# Mutating an antibody Fv against ribosomal protein bL12c

An asparagine near the end of a helix marks this site on large ribosomal subunit protein bL12c, and three consecutive residues of the starting antibody gathered around it. All structures and binding effects described here were computed, and none has been measured experimentally.

Target sequence: MSTKTNEILDILKSITLLEAAELVSQIEETFGVDASAPVGGGFMAAPGGAGTAAAEIVEEKTTFDVIIEDVASDKRVPVLKVVRNLTSLDLKEAKEAITSLPKVIQQGVSKDDAEASKKQLEDAGAKVKIS

Starting Fv: VH: DVQLQESGPSLVKPSQTLSLTCSVTGDSVEDNQWSWIRKFPGNRLEYMGYVNLDGIPFYNPSLKSRISITRDTSKNQYYLDLNSVTTEDTATYYCANGRLSYWGQGTLVTVSA VL: DIVLTQSPATLSVTPGNSVSLSCRASQSVGDMLHWYQQKSHESPRLLIKYATKLESGIPSRFRGRGRGTRFRLSINSVETEDFGMYFCQQSSNRLLTFGGGTKLEIK

Backbone model:
Amino acid sequence: MSTKTNEILDILKSITLLEAAELVSQIEETFGVDASAPVGGGFMAAPGGAGTAAAEIVEEKTTFDVIIEDVASDKRVPVLKVVRNLTSLDLKEAKEAITSLPKVIQQGVSKDDAEASKKQLEDAGAKVKIS
Amino acid sequence: DVQLQESGPSLVKPSQTLSLTCSVTGDSVEDNQWSWIRKFPGNRLEYMGYVNLDGIPFYNPSLKSRISITRDTSKNQYYLDLNSVTTEDTATYYCANGRLSYWGQGTLVTVSA
Amino acid sequence: DIVLTQSPATLSVTPGNSVSLSCRASQSVGDMLHWYQQKSHESPRLLIKYATKLESGIPSRFRGRGRGTRFRLSINSVETEDFGMYFCQQSSNRLLTFGGGTKLEIK
């Protein structure tokens, strides 16, 4: 515990401002927090309070990501066309996307849109995850 | 390289249909997604929609009841029709490829009685 | 819709100085954030794609950074040709959206 904390602190001392900005962005993504949330600072200021009352907060997920996990080699062409129809990627970019899997191809879409995209991609021969 | 050119009327009366053509050179219209974007007075950009590789459109929901985007592969052109226009549809209209890396020069369309 | 908020609305700079422009998304867009320049009476010009990738033919004084909801465009040693409007744009879903823009003007 404290050893890992010290290692993280040492790394933080050596990173650039750009790297720090990227880290903050990734922390927000990983933990599902919005830095503009009104309770961000205040929430941290009350970690020693009675957690029981705060624990009743229920998370509802309203936006989803569509991730291609795998594409069989004989299904690359049909999947490639679906990717180009679902995204703004050109041919070169779409080829790169399906060769560096897993790849997020849509982010922050509705549940219905995510399911529709998943179906199109699966019908073309891709393995797809919604998260 | 890909070049895009908008054409159509510069003045349209309220309640009429705004119709624009985008002529594409340097690429085949069936080989890409093609988009329409407009810029309002005050520099606000609005994505209007696209036509995909199969000729199937996607429309901005705010315009869905009024907009049509189609293409003609034999003329290498794609089109915007916007029905029932009002003065609030006055804008500079751009055609662009799907990734928005090639843009037409834009055409100002004024909706006025 | 994914709302992109750009700040500042206007940025005055003396040529030779460096600037940084901000774009913030209402939800994560991953790296699917792009930057455009538009000068008076011209069409938008793509500068940076996928947050950090310089478009071919764009000077190296332009640099993009960020991921998720927070993005910045930096211009090192601003030149007189750089004055104009700058827009961010996201492509994380089919409904593309643009920021309100930052006007870069001579001080």

The prefixes H: and L: mark the antibody's heavy and light chains, and target residues have no prefix. Numbering is sequential along each chain.

At the start, CDR-H2 met that asparagine, N85, and its helical neighbours K81 and R84. CDR-H3 reached the acidic D90 and E93, while the light chain lay along the strand containing Q107.

## H:G98H

Predicted affinity rose with H:G98H. The CDR-H3 glycine had only grazed S88 in a target loop, whereas histidine packed against it, probably filling space that glycine left empty. H:Q33 also gained a hydrogen bond to the R84 backbone, and H:L53 gained contact with K81. The mutation was carried forward.

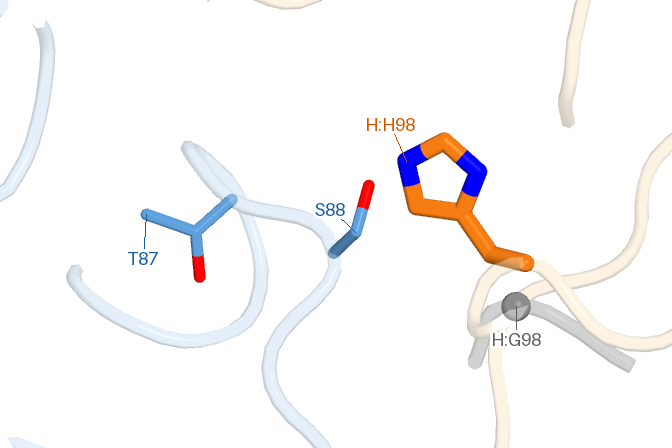
H:G98H beside T87 and S88, with the old side chain in gray, the new one in orange and target residues in blue. Throughout, dashed lines are the polar contacts of just the one model drawn; the text follows the consensus of the predictions, so the two can differ.

## H:N32D + H:H98Y

This pair gave much lower predicted affinity. H:N32 had skimmed R84 and H:H98 had rested on S88, but the variant could not be placed reliably on the target. Neither the added charge nor the larger ring can be singled out.

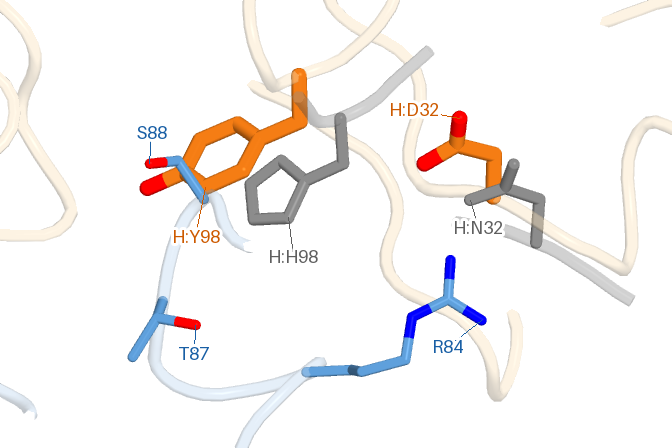
H:N32D + H:H98Y, shown with R84, T87 and S88.

## H:L53F

H:L53F alone lowered predicted affinity sharply. Leucine had fitted against K81, R84 and N85, with its backbone hydrogen-bonded to N85. No dependable binding pose emerged for phenylalanine, whose rigid ring may be too large for this patch of helix.

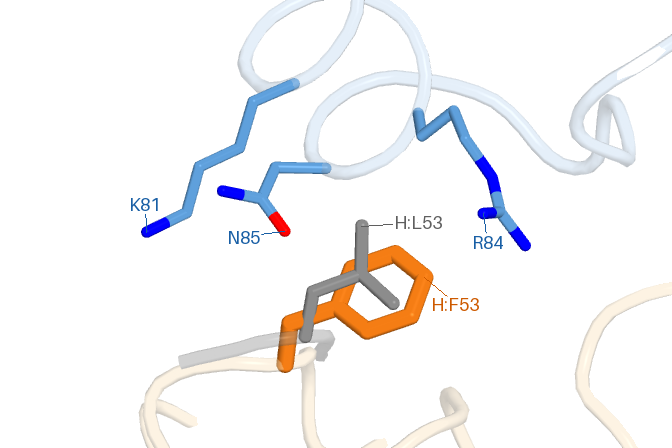
H:L53F, shown with K81, R84 and N85.

## H:N52I

With H:N52I, predicted affinity was far lower. Isoleucine still touched N85, but hydrogen bonds disappeared between H:D31 and R84, H:Q33 and T87, and H:L53 and N85. Replacing a polar amide with a branched hydrocarbon may have disturbed the neighbouring loops even though the local contact survived.

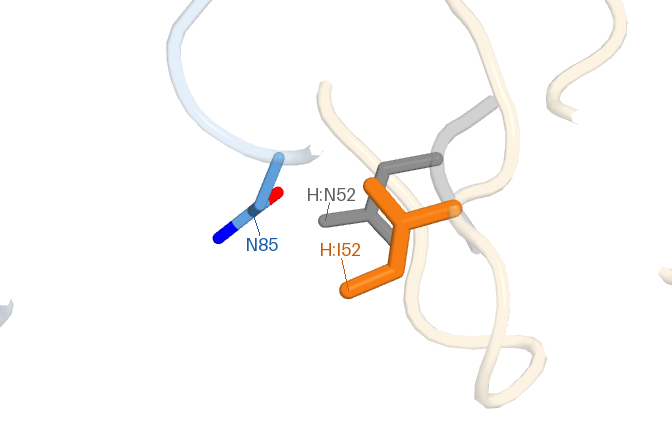
H:N52I beside N85.

## H:L53E + L:Q27H

A large drop in predicted affinity followed these mutations. Glutamate traded leucine's helix packing for a salt bridge with R84 and contacts with L91, but sat near D90, which probably repelled it. H:D31 and H:Q33 lost their hydrogen bonds to the target, and L:H27 lacked glutamine's bond to the G108 backbone. A new salt bridge need not repay such losses.

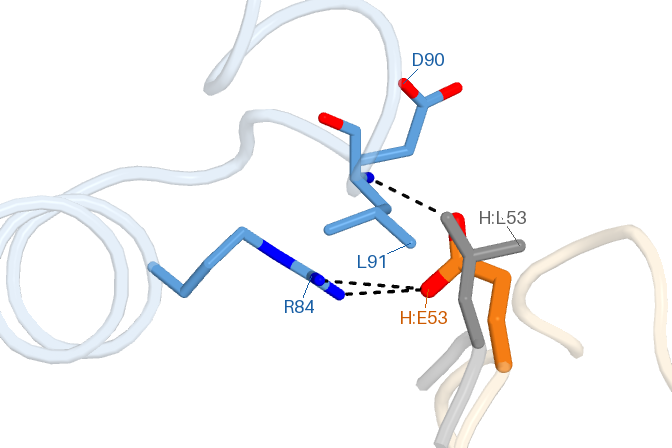
H:L53E with R84, D90 and L91, the old binder overlaid on the new pose.

## H:Q33N + L:R94W

Predicted affinity was lower for this pair. In CDR-H1, the shorter asparagine kept glutamine's hydrogen bond to the R84 backbone but lost the one to T87. L:R94 had brushed L86 and Q106, while tryptophan brushed only L86. These contacts do not establish which mutation mattered.

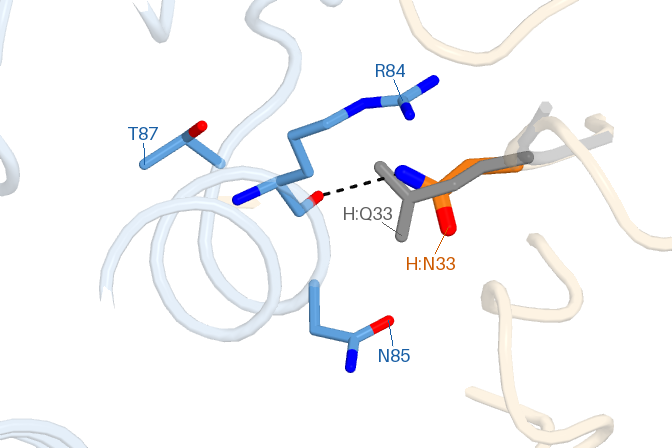
H:Q33N beside R84, N85 and T87.

## H:N52H + L:S28T

Together, these mutations greatly lowered predicted affinity. H:N52 had lain against N85, and L:S28 had hydrogen-bonded to Q107. The variant had no trustworthy pose to compare. As with H:N52I, losing the asparagine may have been costly, although the threonine could also have contributed.

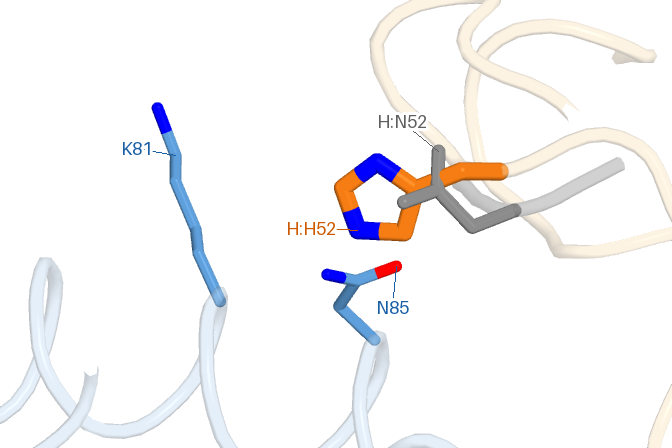
H:N52H, shown with K81 and N85.

## H:D54S + H:R99Y

Predicted affinity fell steeply with this combination. H:D54 had formed a salt bridge with K81 and a hydrogen bond with N85, while H:R99 had paired with E93. Both replacements were neutral, so lost charge pairing is a plausible cause, though the modelled pose was too uncertain to interpret.

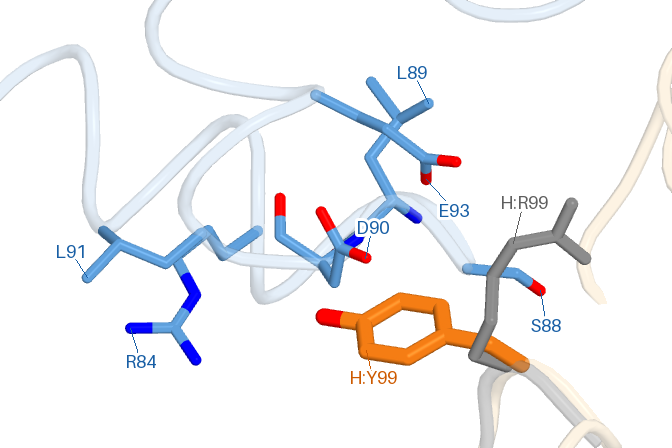
H:R99Y near D90 and E93, the variant overlaid on the earlier design's pose.

## H:H98L + L:V29I

This variant had lower predicted affinity than the best design so far. Leucine kept the S88 contact and added F43, while the faint contact at L:29 moved from Q107 to V39. The antibody shifted and lost hydrogen bonds to the backbones of N85, T87 and Q107, which may have outweighed the extra hydrophobic contact.

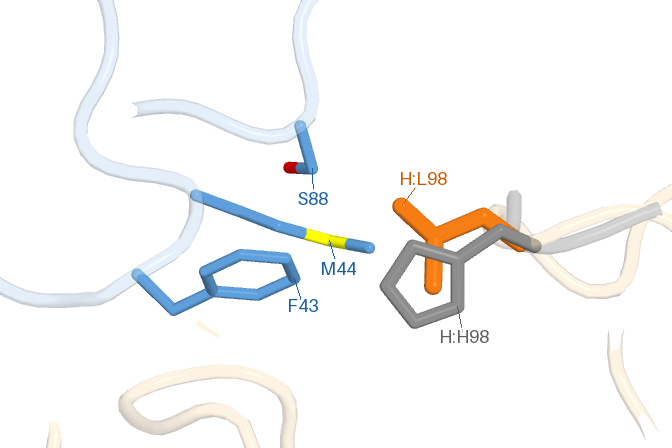
H:H98L with F43, M44 and S88, the old binder overlaid on the new pose.

## L:G30N + L:S92A

These light-chain mutations raised predicted affinity. In CDR-L1, asparagine bonded to Q107 through its side chain, where glycine had used its backbone. In CDR-L3, alanine gave up serine's hydroxyl bond but kept the packing and backbone-to-backbone hydrogen bond with Q107.

L:S28 and L:N93 gained hydrogen bonds with Q107, while L:Q27 lost its bond to G108. A better fit around Q107 may explain the gain, which cannot be assigned to either mutation alone. Both were kept alongside H:G98H.

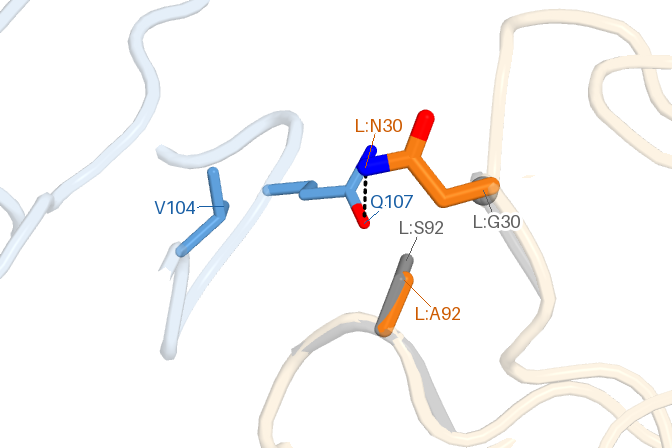
L:G30N + L:S92A with V104 and Q107, the old binder overlaid on the new pose.

## L:S91Y

Against the updated design, L:S91Y lowered predicted affinity. Serine had scarcely reached S88, and tyrosine made only glancing contact with S88 and L89. H:R99 gained a salt bridge with D90, but L:S28 and L:N93 lost their new bonds to Q107. The ring may have unsettled the light chain while adding little contact itself.

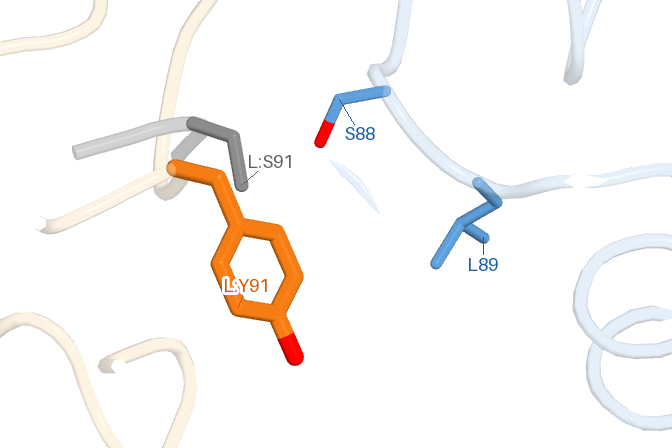
L:S91Y beside S88 and L89.

## L:A92M

Predicted affinity was much lower after L:A92M. Methionine still lay against Q107, but the backbone-to-backbone bond was gone, the pose moved and L:N93 left V109. Serine and alanine had both allowed that bond, suggesting that the two backbones need a small side chain here to approach closely.

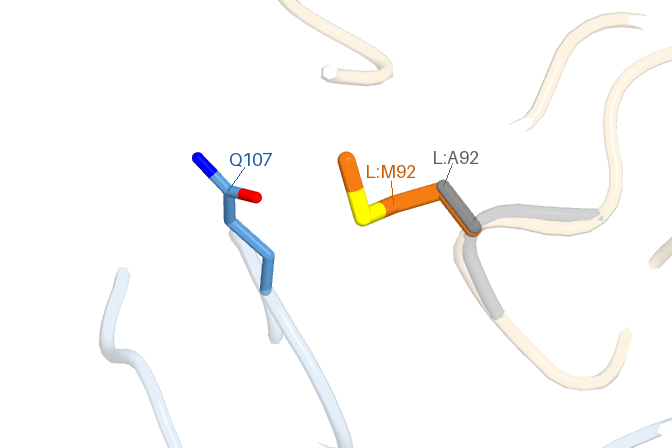
L:A92M with Q107, the old binder overlaid on the new pose.

## L:S91D + L:R94H

This CDR-L3 pair left predicted affinity far lower. Aspartate turned a marginal S88 contact into packing and a hydrogen bond. However, L:R94, which by now rested on L86, became a histidine without a stable partner. Hydrogen bonds from H:H98 to T87 and L:Y50 to E93 also vanished, so the gains at S88 seem to have come at their neighbours' expense.

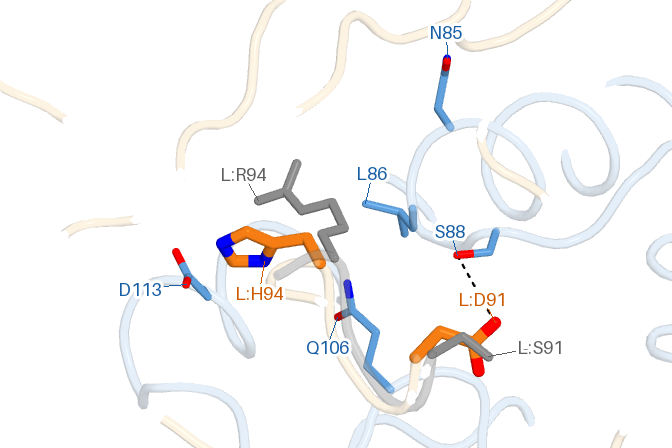
L:S91D + L:R94H with N85, L86, S88, Q106 and D113.

## H:H98K

H:H98K caused a large fall in predicted affinity. Lysine kept histidine's S88 packing and its bond to the T87 backbone, and also reached the N85 backbone. Yet the pose shifted, H:Q33 and H:Y50 lost bonds to those same backbones, and L:A92 lost its Q107 packing. The long, charged side chain may have displaced existing partners.

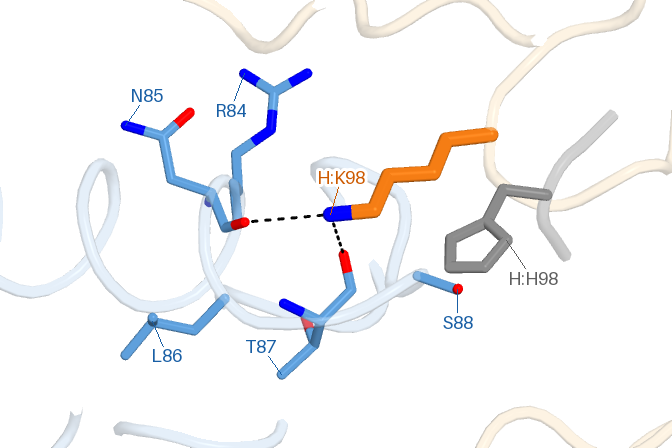
H:H98K beside target residues R84 through S88.

## H:H98G + L:N30G

Restoring both original glycines made predicted affinity much lower. H:G98 lacked the T87 bond and hardly met S88, while L:G30 returned to a backbone bond with Q107. The antibody also moved. This agrees with the earlier benefit of histidine, but does not isolate the value of L:N30.

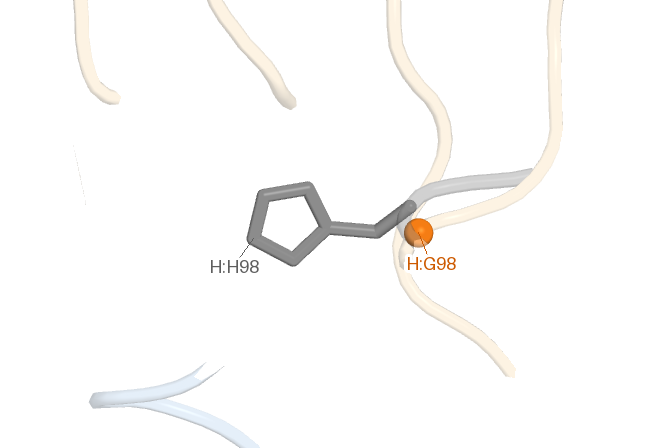
H:H98G, with the old binder overlaid on the new pose.

## H:Q33P + L:Y50I

Predicted affinity was higher with this pair, and both mutations were kept. Proline gave up glutamine's bonds to the R84 and T87 backbones. In CDR-L2, isoleucine lost tyrosine's contacts with L89 and E93. These direct changes do not explain the gain. Elsewhere, H:L53 gained packing against N85, and H:R99 against D90 and E93, so the mutations may have let other residues settle closer.

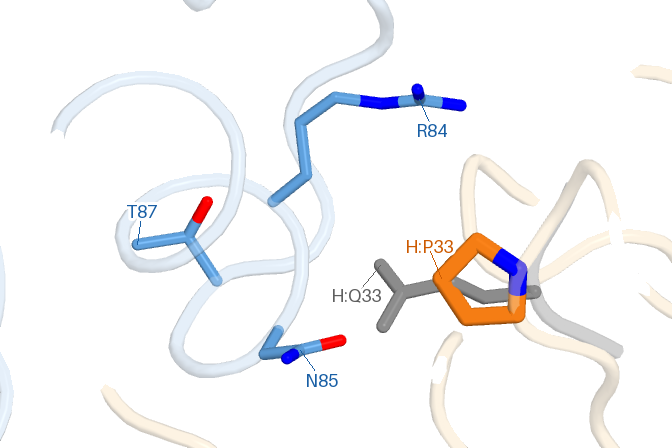
H:Q33P beside R84, N85 and T87.

## H:Q33P + H:G98H + L:G30N + L:Y50I + L:S92A

The best design overall carried these five mutations. Its predicted affinity was far higher than that of the starting Fv, and its interface was modelled with confidence.

Final Fv: VH: DVQLQESGPSLVKPSQTLSLTCSVTGDSVEDNPWSWIRKFPGNRLEYMGYVNLDGIPFYNPSLKSRISITRDTSKNQYYLDLNSVTTEDTATYYCANHRLSYWGQGTLVTVSA VL: DIVLTQSPATLSVTPGNSVSLSCRASQSVNDMLHWYQQKSHESPRLLIKIATKLESGIPSRFRGRGRGTRFRLSINSVETEDFGMYFCQQSANRLLTFGGGTKLEIK

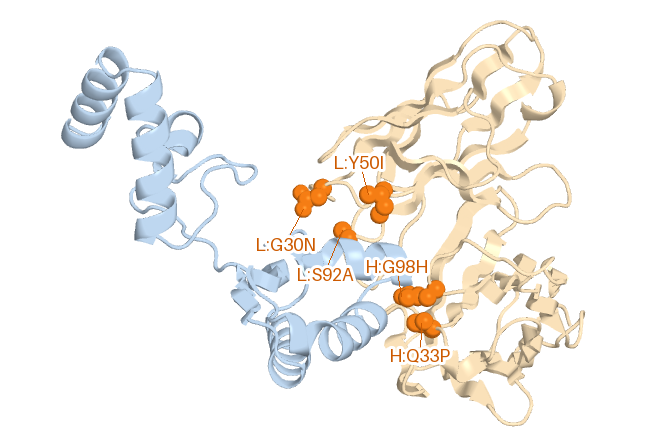
The final complex, with the target in pale blue, the antibody in pale orange and the mutated side chains as orange spheres.

## What this target wants from a binder

At the K81–N85 helix, the predictions favored a small polar amide at H:52, leucine at H:53 and an acid at H:54 facing K81. In CDR-H3, they favored histidine at H:98 against T87 and S88, and arginine at H:99 facing E93. The charges at H:54 and H:99 were only tested together.

Along the strand, the preferred arrangement had a small residue at L:92, pairing its backbone with Q107, and L:N93 against V109. L:R94 on L86 and a salt bridge from L:K53 to E96 completed the light chain's final contacts. H:P33, L:N30 and L:I50 were favored only within pairs, and none was a main contact in the final model.

The predictions argue against aromatic or acidic replacements at H:53, bulk at L:91 or L:92, and lysine at H:98. Judge each mutation by the whole interface, because a new contact often came with losses nearby and lower predicted affinity.